A tryptophan in a loop near the C-terminus of dTDP-4-dehydrorhamnose 3,5-epimerase was the most distinctive residue of this binding site. Around it lay further loop residues, among them leucines, a proline and a glutamate, and a short alanine-rich helical stretch. The starting design was a 69-residue minibinder that presented two helices to this surface.

Target sequence: MMIVIKTAIPDVLILEPKVFGDERGFFFESYNQQTFEELIGRKVTFVQDNHSKSKKNVLRGLHFQRGENAQGKLVRCAVGEVFDVAVDIRKESPTFGQWVGVNLSAENKRQLWIPEGFAHGFVTLSEYAEFLYKATNYYSPSSEGSILWNDEAIGIEWPFSQLPELSAKDAAAPLLDQALLTE

Starting binder sequence: MLTKKQKKIIKEFFEAFHKEYKKLYAAKQERIEELGEDADEDEELEEFEEAAEEAFEELSKKAREKLKQ

Predicted complex (target, then binder):
Amino acid sequence: MMIVIKTAIPDVLILEPKVFGDERGFFFESYNQQTFEELIGRKVTFVQDNHSKSKKNVLRGLHFQRGENAQGKLVRCAVGEVFDVAVDIRKESPTFGQWVGVNLSAENKRQLWIPEGFAHGFVTLSEYAEFLYKATNYYSPSSEGSILWNDEAIGIEWPFSQLPELSAKDAAAPLLDQALLTE
Amino acid sequence: MLTKKQKKIIKEFFEAFHKEYKKLYAAKQERIEELGEDADEDEELEEFEEAAEEAFEELSKKAREKLKQ
């Protein structure tokens, strides 16, 4: 049914749904709580769904929320294609500072599970992309933090084809070793 | 695919912006310190953010021109 693909960071999982279809179109369960919890091995409650649209070469991230407001995210690309990135920022993790990058697209229908304790970002590869995700916690401005998208210590290999377009705030985020990761 | 030269141009752009951002941030902090109790930190933050956005837009315009050459 749904396929789980392990990544180099064990807690970060790629999910490929079972797609049913013919020449008229397709159907798949973009989210099924029972299936998801069985795959993840724990209860997960999503409390907020988010939807964004970004044009080609727009880069957003790397974002997280601290402490009890930390967000797990189940992300997917409904229109177009993005390169999606998760960075392990759990200080005691054996994979701290490591990253996973995955192409998510309308065509491949892949989803990425990014647990609490990770920073998240993406770059739009298609002319534009509509990016959707379910979050395990509400937006909390007082808890939000960021890490520089091109921090050399993390070493993300972004596949952009021209100058990436970011907000000034994202472009000026602290390095991982300078970021306030807790509390 | 970006060439080695294009990647260098992009890297230099972000380094230049980072340097400018730090300078703008330091100037904001110095002004808040100079004003003391009279400082309007929300106003100083807003002015800083606007200056940072303007610097980013100007530097990215220059980088885009270099990338077209």
């Amino acid at each position: 049914m749904m396929i789980v693909i392990k990544t180099a960071i064990p807690d970060v999982l790629i999910l490929e749904p079972k797609v049913f279809g013919d020449e008229r179109g397709f159907f798949f369960e973009s989210y099924n709580q029972q299936t998801f919890e069985e795959l993840i091995g724990r209860k997960v409650t999503f409390v907020q769904d988010n939807h964004s649209k970004s044009k080609k070469n727009v880069l957003r991230g790397l974002h997280f929320q601290r402490g009890e407001n930390a967000q797990g995210k189940l992300v997917r690309c409904a229109v177009g294609e993005v390169f999606d990135v998760a960075v392990d920022i759990r200080k005691e993790s054996p994979t701290f500072g490591q990253w996973v990058g995955v192409n998510l697209s309308a065509e491949n229908k892949r989803q990425l599970w990014i647990p609490e304790g990770f920073a998240h970002g993406f770059v739009t590869l298609s002319e534009y992309a509509e990016f959707l995700y379910k979050a395990t916690n509400y937006y909390s401005p007082s808890s939000e933090g960021s890490i520089l998208w091109n921090d050399e210590a993390i070493g993300i290999e972004w596949p952009f084809s021209q100058l990436p377009e970011l907000s000034a705030k994202d472009a000026a985020a602290p390095l991982l070793d300078q970021a306030l990761l807790t509390e | 695919m970006l060439t080695k030269k294009q990647k260098k141009i992009i890297k230099e752009f972000f380094e230049a912006f980072h340097k400018e951002y730090k300078k703008l941030y330091a100037a904001k902090q110095e002004r808040i310190e100079e004003l003391g109790e009279d400082a309007d930190e929300d106003e100083e933050l807003e002015e800083f953010e606007e200056a940072a956005e303007e610097a980013f837009e100007e530097l990215s315009k220059k980088a885009r021109e270099k990338l077209k050459q």

All structures and effects on binding described here were computed, and none was tested experimentally.

In the starting model, the binder's first helix supplied most of the interface. Its Ile10 and Phe13 lay against target Leu163, its Phe14 against Trp149, Pro164, Leu166 and Ala171, and its Phe17 and Tyr21 along the target's helical alanines. Binder Lys11 formed a salt bridge with target Glu152. Glu53 and Phe56 reached the target from the second helix, and Leu2 from the N-terminal loop. Each mutant was made from, and compared with, the best design so far, called the parent. Edits always refer to the binder.

## Mutant 1: L2M and F56G

Together, L2M and F56G were predicted to destabilize the complex. In the parent, Leu2 rested on target Phe160 and Ser161, while Phe56 covered target Leu166, Ala168 and Ala171. The mutant could not be placed reliably on the target, so its contacts were unknown. Glycine removes the whole side chain and favors helix poorly, which made F56G a plausible cause, although the two edits were not separated.

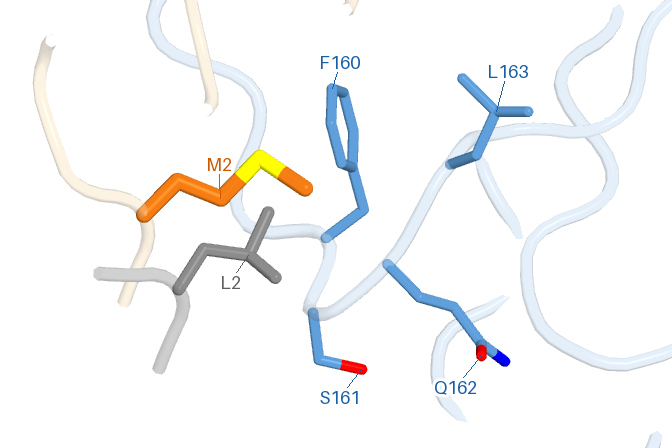
The L2M edit near target Phe160, Ser161, Gln162 and Leu163, with the old side chain in gray, the new one in orange and target residues in blue. Throughout, dashed lines are the polar contacts of just the one model drawn; only those that persist from model to model count as bonds in the text.

## Mutant 2: L2N and A52I

The combination of L2N and A52I seemed to hurt predicted binding badly. Asparagine put a polar amide where Leu2 had met target Phe160 and Ser161. Isoleucine put a β-branched side chain in the second helix, where Ala52 had only grazed target Ala168. No dependable binding mode emerged, and either edit could have been responsible. The starting design remained the parent.

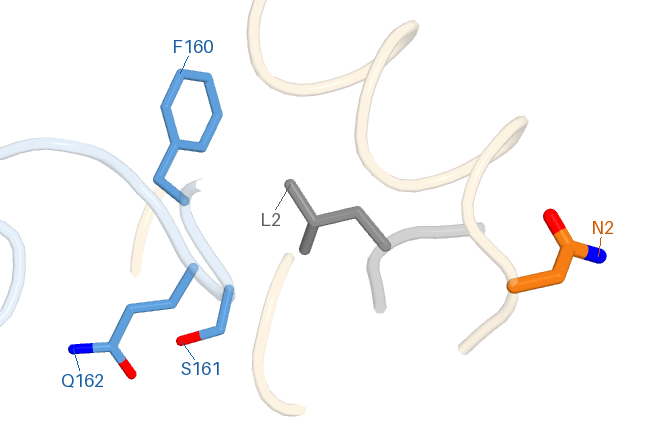
The L2N edit near target Phe160, Ser161 and Gln162, with the mutant superimposed on the parent's pose.

## Mutant 3: F14W

The F14W mutant probably bound far worse, according to the model. Phe14 had been nestled among target Trp149, Pro164, Leu166 and Ala171, and with tryptophan there the binder's position became uncertain. Both side chains are aromatic, so the likely problem was size and shape: a space that suited a phenyl ring may not have accommodated the larger indole.

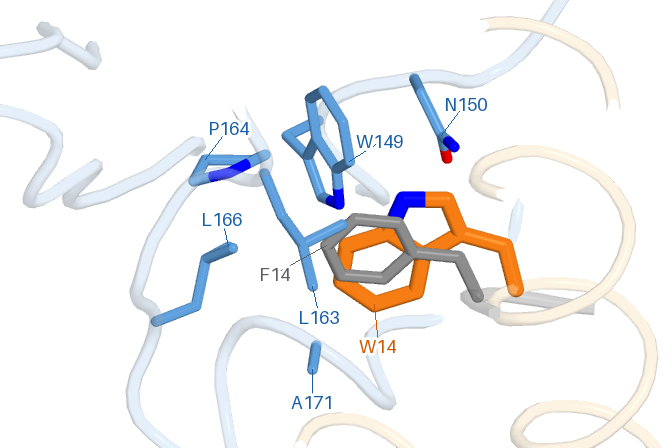
The F14W edit with target Trp149, Asn150, Leu163, Pro164, Leu166 and Ala171.

## Mutant 4: H18R

Incorporating H18R was predicted to boost affinity greatly. His18, in the first helix, had made no consistent contact with the target. Arg18 lay against target Leu148 and formed a hydrogen bond to the backbone of Ala173. Arginine combines a long aliphatic stem with a hydrogen-bond-donating tip, and that reach apparently extended the interface to surface that histidine had left unused. This mutant became the parent.

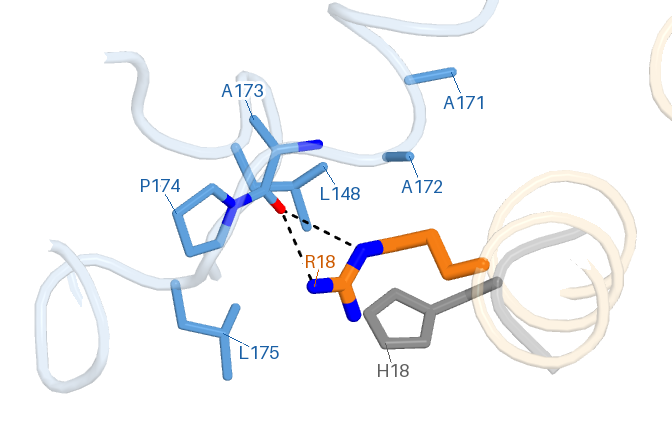
The H18R edit with target Leu148, Ala171, Ala172, Ala173, Pro174 and Leu175.

## Mutant 5: I10F and F17I

With I10F and F17I, the binder was expected to rank far below the parent. The edits exchanged a branched side chain and a ring along the first helix, where Ile10 had met target Leu163 and Phe17 had spanned Ala168, Ala171 and Ala172. The model found no trustworthy arrangement for the complex. The overall composition was unchanged, which suggested that the placement of hydrophobic shapes mattered, but this mutant could not apportion the loss.

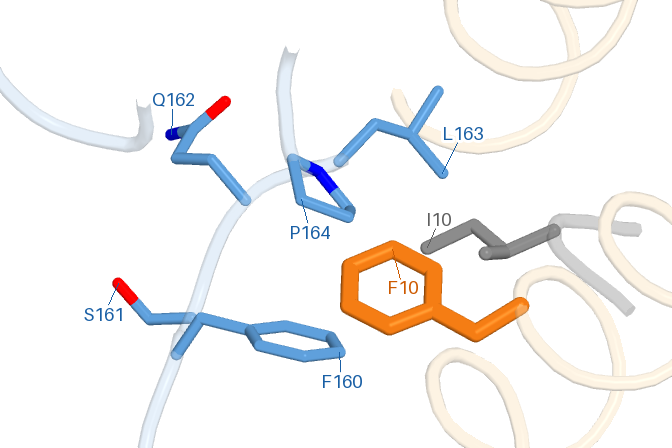
The I10F edit with target Phe160, Ser161, Gln162, Leu163 and Pro164.

## Mutant 6: I10N

The computed outcome of I10N was a strongly destabilized complex. The contact between Ile10 and target Leu163 had been purely nonpolar, and the mutant no longer docked convincingly. Asparagine needs hydrogen-bond partners that a leucine side chain cannot offer, and it is also a weak helix former. Either property could have explained the loss.

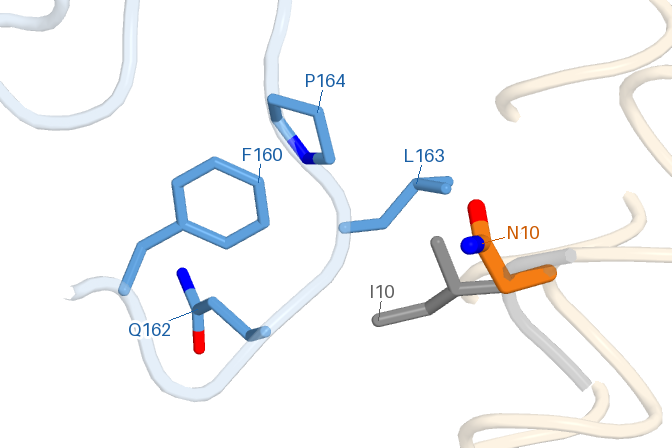
The I10N edit with target Phe160, Gln162, Leu163 and Pro164.

## Mutant 7: F13W

F13W appeared very harmful to predicted binding. Trp13 kept the contact that Phe13 had made with target Leu163 and also reached Pro164, while binder Phe56 picked up target Ser167. These contacts did not explain the result. The indole may have fitted with strain, and touching more of the target was evidently no guarantee of a better design.

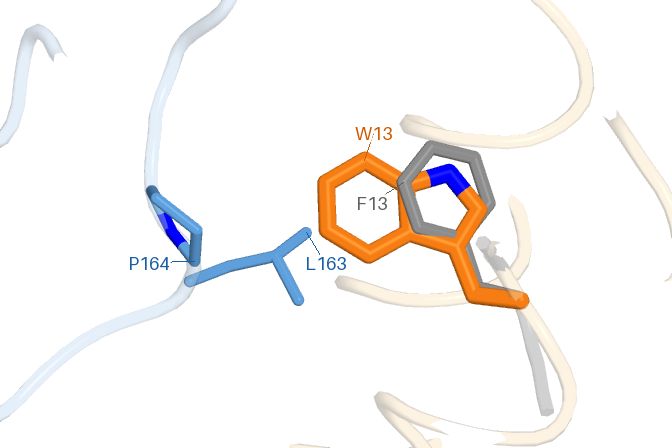
The F13W edit with target Leu163 and Pro164.

## Mutant 8: Y21V

The Y21V mutant was modeled as a weaker binder. Tyr21, farther along the first helix, had rested on target Ala172, and Val21 still did. Since the partner was unchanged, any explanation was tentative: valine may have covered the alanine less fully than a broad ring, or supported the helix less well.

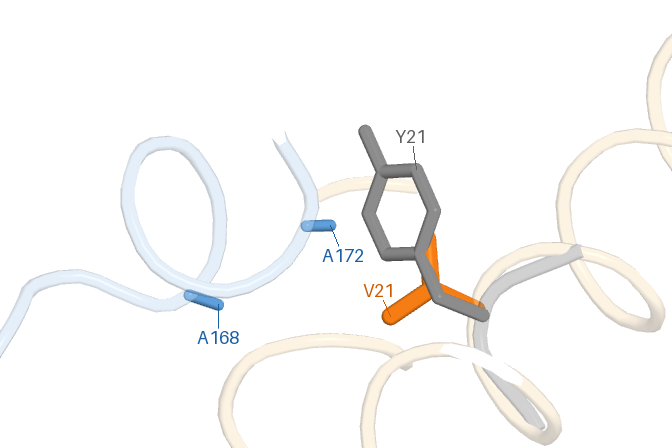
The Y21V edit with target Ala168 and Ala172.

## Mutant 9: E53T

Introducing E53T was not expected to alter affinity appreciably. Glu53, in the second helix, had formed a hydrogen bond to the backbone of target Ala168 in the starting model, but in the current parent it only brushed that residue. Thr53 did the same. There was apparently little to lose here, and the edit was not kept.

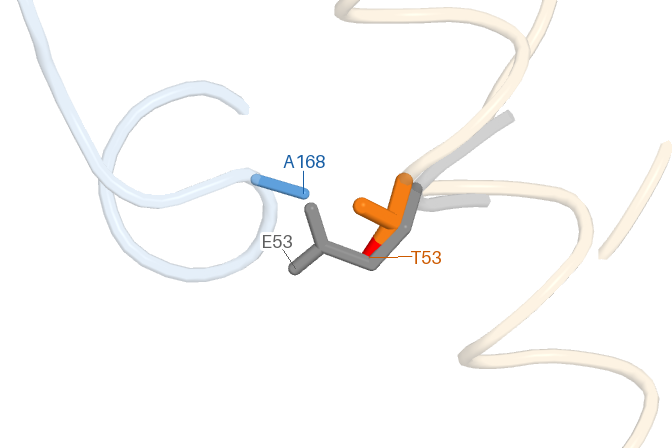
The E53T edit beside target Ala168.

## Mutant 10: F17I and A52Y

With F17I and A52Y, the binder likely ranked alongside the parent in predicted binding. Ile17 retained target Ala171 but gave up Ala168 and Ala172. From the second helix, Tyr52 covered those same alanines and formed a hydrogen bond to the backbone of Ala168, which Ala52 had scarcely reached. Binder Phe56 meanwhile lost target Leu166. The pattern suggested that one ring had taken over from another. Neither edit was carried forward.

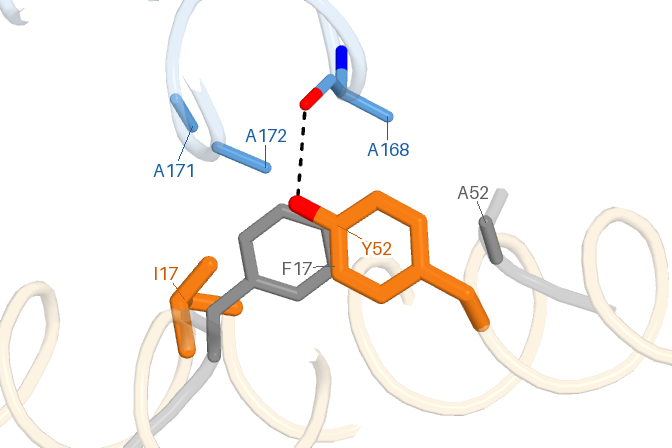
The F17I and A52Y edits with target Ala168, Ala171 and Ala172.

## Mutant 11: F17Y

F17Y left the modeled complex about as stable as before. Tyr17 preserved the contacts of Phe17 with target Ala168, Ala171 and Ala172 and added a hydrogen bond to the backbone of Ala168. Binder Phe56 also gained target Ser167. The ring presumably did the useful work, while the new bond may only have repaid the cost of taking a hydroxyl out of water. The parent kept Phe17.

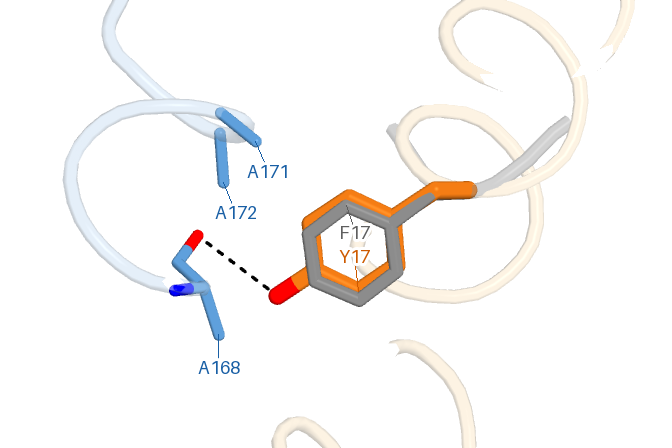
The F17Y edit with target Ala168, Ala171 and Ala172.

## Mutant 12: K11Q and S60T

K11Q and S60T together seemed not to matter for predicted binding. The salt bridge from Lys11 to target Glu152 gave way to a marginal contact from Gln11. In the second helix, Thr60 only skimmed target Leu163, as Ser60 had. Exposed salt bridges often contribute little because water competes for both charges, and that may have applied here. The parent was unchanged.

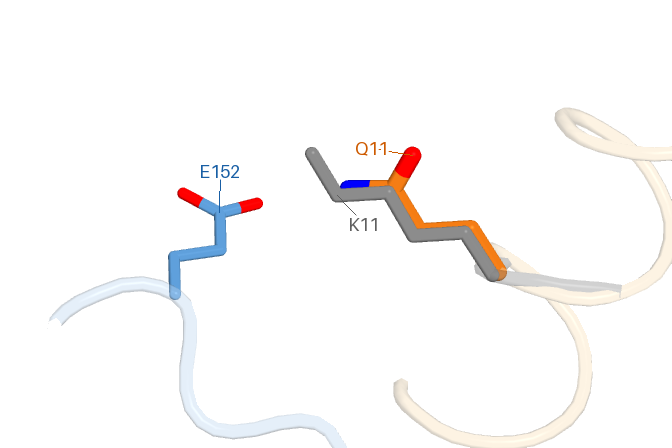
The K11Q edit beside target Glu152.

## Mutant 13: F17I

On its own, F17I gave a mutant that was predicted to bind far worse. Ile17 again touched only target Ala171, leaving Ala168 and Ala172 without the cover that Phe17 had provided. Mutant 10 had the same parent and differed only by A52Y, so Tyr52 had evidently compensated there. Alanines present a shallow surface, and this patch seemed to need a broad ring, which either helix could supply. F17I might also have been enough to account for the loss in mutant 5.

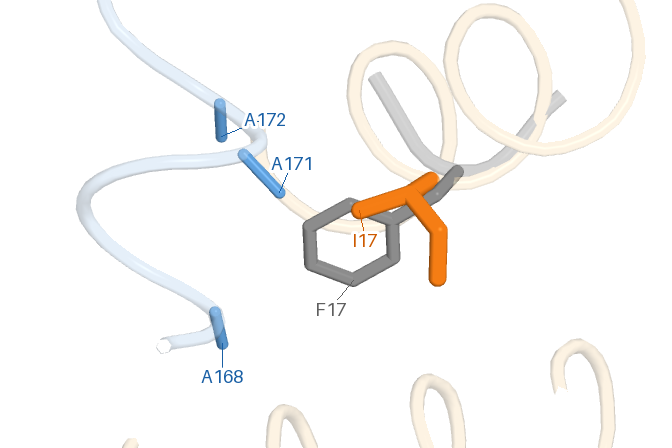
The F17I edit with target Ala168, Ala171 and Ala172.

## Mutant 14: R64W

Adding R64W made no real difference to expected affinity. Arg64, late in the second helix, had made only glancing contact with target Leu163, whereas Trp64 lay against both Gln162 and Leu163. The position probably sat at the rim of the interface, with room for bulk but little reward for it. The edit was not retained.

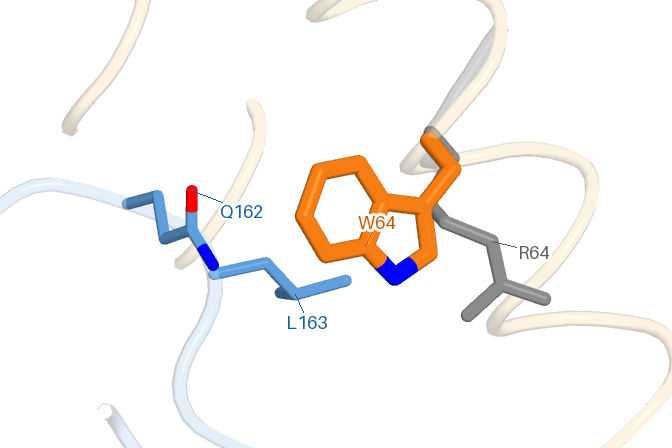
The R64W edit with target Gln162 and Leu163.

## Mutant 15: I10Y and K11N

With I10Y and K11N, the binder fell far below the parent in predicted binding. Tyr10 contacted target Gln162 and Leu163 and formed a hydrogen bond to the Leu163 backbone. Asn11 replaced the salt bridge with hydrogen bonds to target Asn150 and Glu152. Elsewhere, binder Met1 made a backbone-to-backbone hydrogen bond with target Phe160, and binder Tyr21 and Glu53 engaged target Ala168.

However, binder Phe13 lost target Leu163, and binder Phe14 lost target Pro164 and Leu166. The binder seemed to have shifted, trading central hydrophobic contacts for polar ones that did not make up the difference. The bulk of Tyr10 was a plausible cause, but Asn11 could not be excluded.

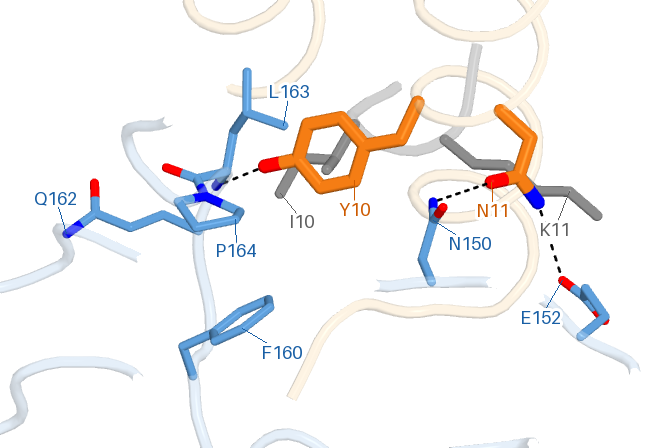
The I10Y and K11N edits with target Asn150, Glu152, Phe160, Gln162, Leu163 and Pro164.

## Mutant 16: L2F and R18M

L2F and R18M were computed to destabilize the complex severely. Phe2 kept target Phe160 and Ser161 and added Gln162. Met18 touched target Ala172, but lacked both the Leu148 contact and the hydrogen bond to Ala173 that Arg18 had made. Binder Phe56 lost target Ala168, while binder Glu53 regained its hydrogen bond to that residue's backbone. Given the earlier effect of H18R, removing the arginine was the likelier cause, though L2F was never tested alone.

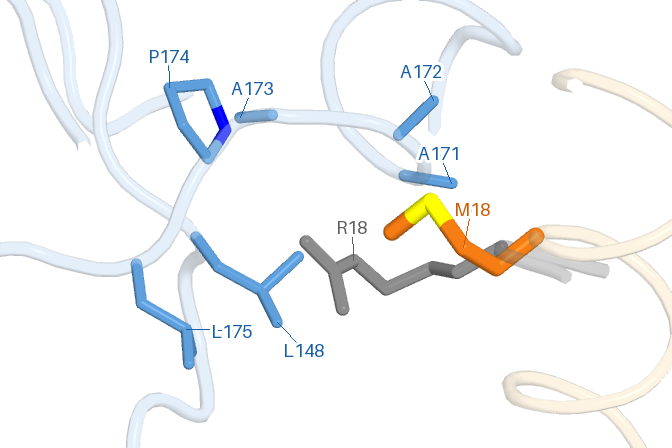
The R18M edit with target Leu148, Ala171, Ala172, Ala173, Pro174 and Leu175.

## Mutant 17: F56Y and R64K

F56Y with R64K seemed to help binding in the model. Tyr56 kept the contacts of Phe56 with target Leu166, Ala168 and Ala171 and added a hydrogen bond to the backbone of Leu166. Lys64 settled against target Leu163, which Arg64 had hardly touched, and binder Glu53 again bonded to the backbone of target Ala168. A hydroxyl that reached the backbone without displacing the ring was a reasonable explanation, as was the fit of the lysine's aliphatic stem. Neither edit was isolated, and both were kept.

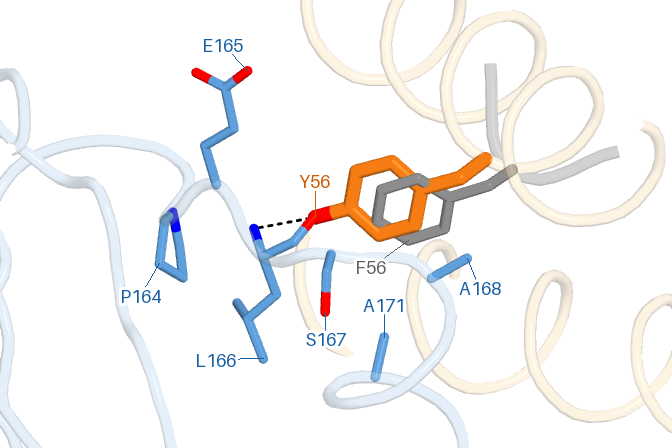
The F56Y edit with target Pro164, Glu165, Leu166, Ser167, Ala168 and Ala171.

## The resulting design

The best design carried H18R, F56Y and R64K. It was predicted to bind far better than the starting design, and its interface was modeled with confidence. In that model, binder Arg18 still lay against target Leu148, but its hydrogen bond to Ala173 was no longer evident, and binder Phe17 contacted target Ala168 and Ala171 without Ala172.

Final binder sequence: MLTKKQKKIIKEFFEAFRKEYKKLYAAKQERIEELGEDADEDEELEEFEEAAEEAYEELSKKAKEKLKQ

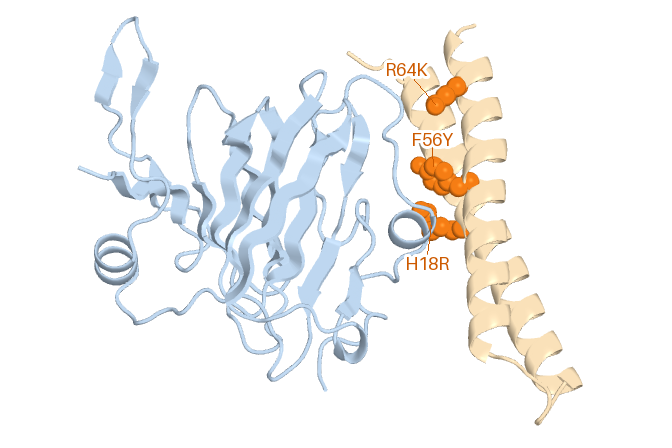
The whole final complex, with the target in pale blue, the binder in pale orange and the side chains that differ from the start as orange spheres.

## What the target wanted

The predictions favored a closely fitted hydrophobic center: binder Ile10 and Phe13 against target Leu163, and binder Phe14 among target Trp149, Pro164, Leu166 and Ala171. They also favored aromatic cover over the target's helical alanines, from phenylalanine or tyrosine at binder position 17 and tyrosine at 21. Arginine at 18, reaching target Leu148, gave the largest predicted gain, and Tyr56 with Lys64 added to it as a pair. Binder positions 11, 53 and 60 tolerated glutamine, threonine and threonine respectively, while position 2 was never varied alone and remained best left as leucine.

The changes to avoid, by the same predictions, were tryptophan at 13 or 14, asparagine at 10, valine at 21, and isoleucine at 17 without another ring to take its place. Aromatics at 10, glycine at 56 and methionine at 18 were also suspect, though each was seen only alongside another edit. Extra contacts and hydrogen bonds were not enough in themselves, and the mutants predicted to improve were ones that added them while leaving the hydrophobic center intact.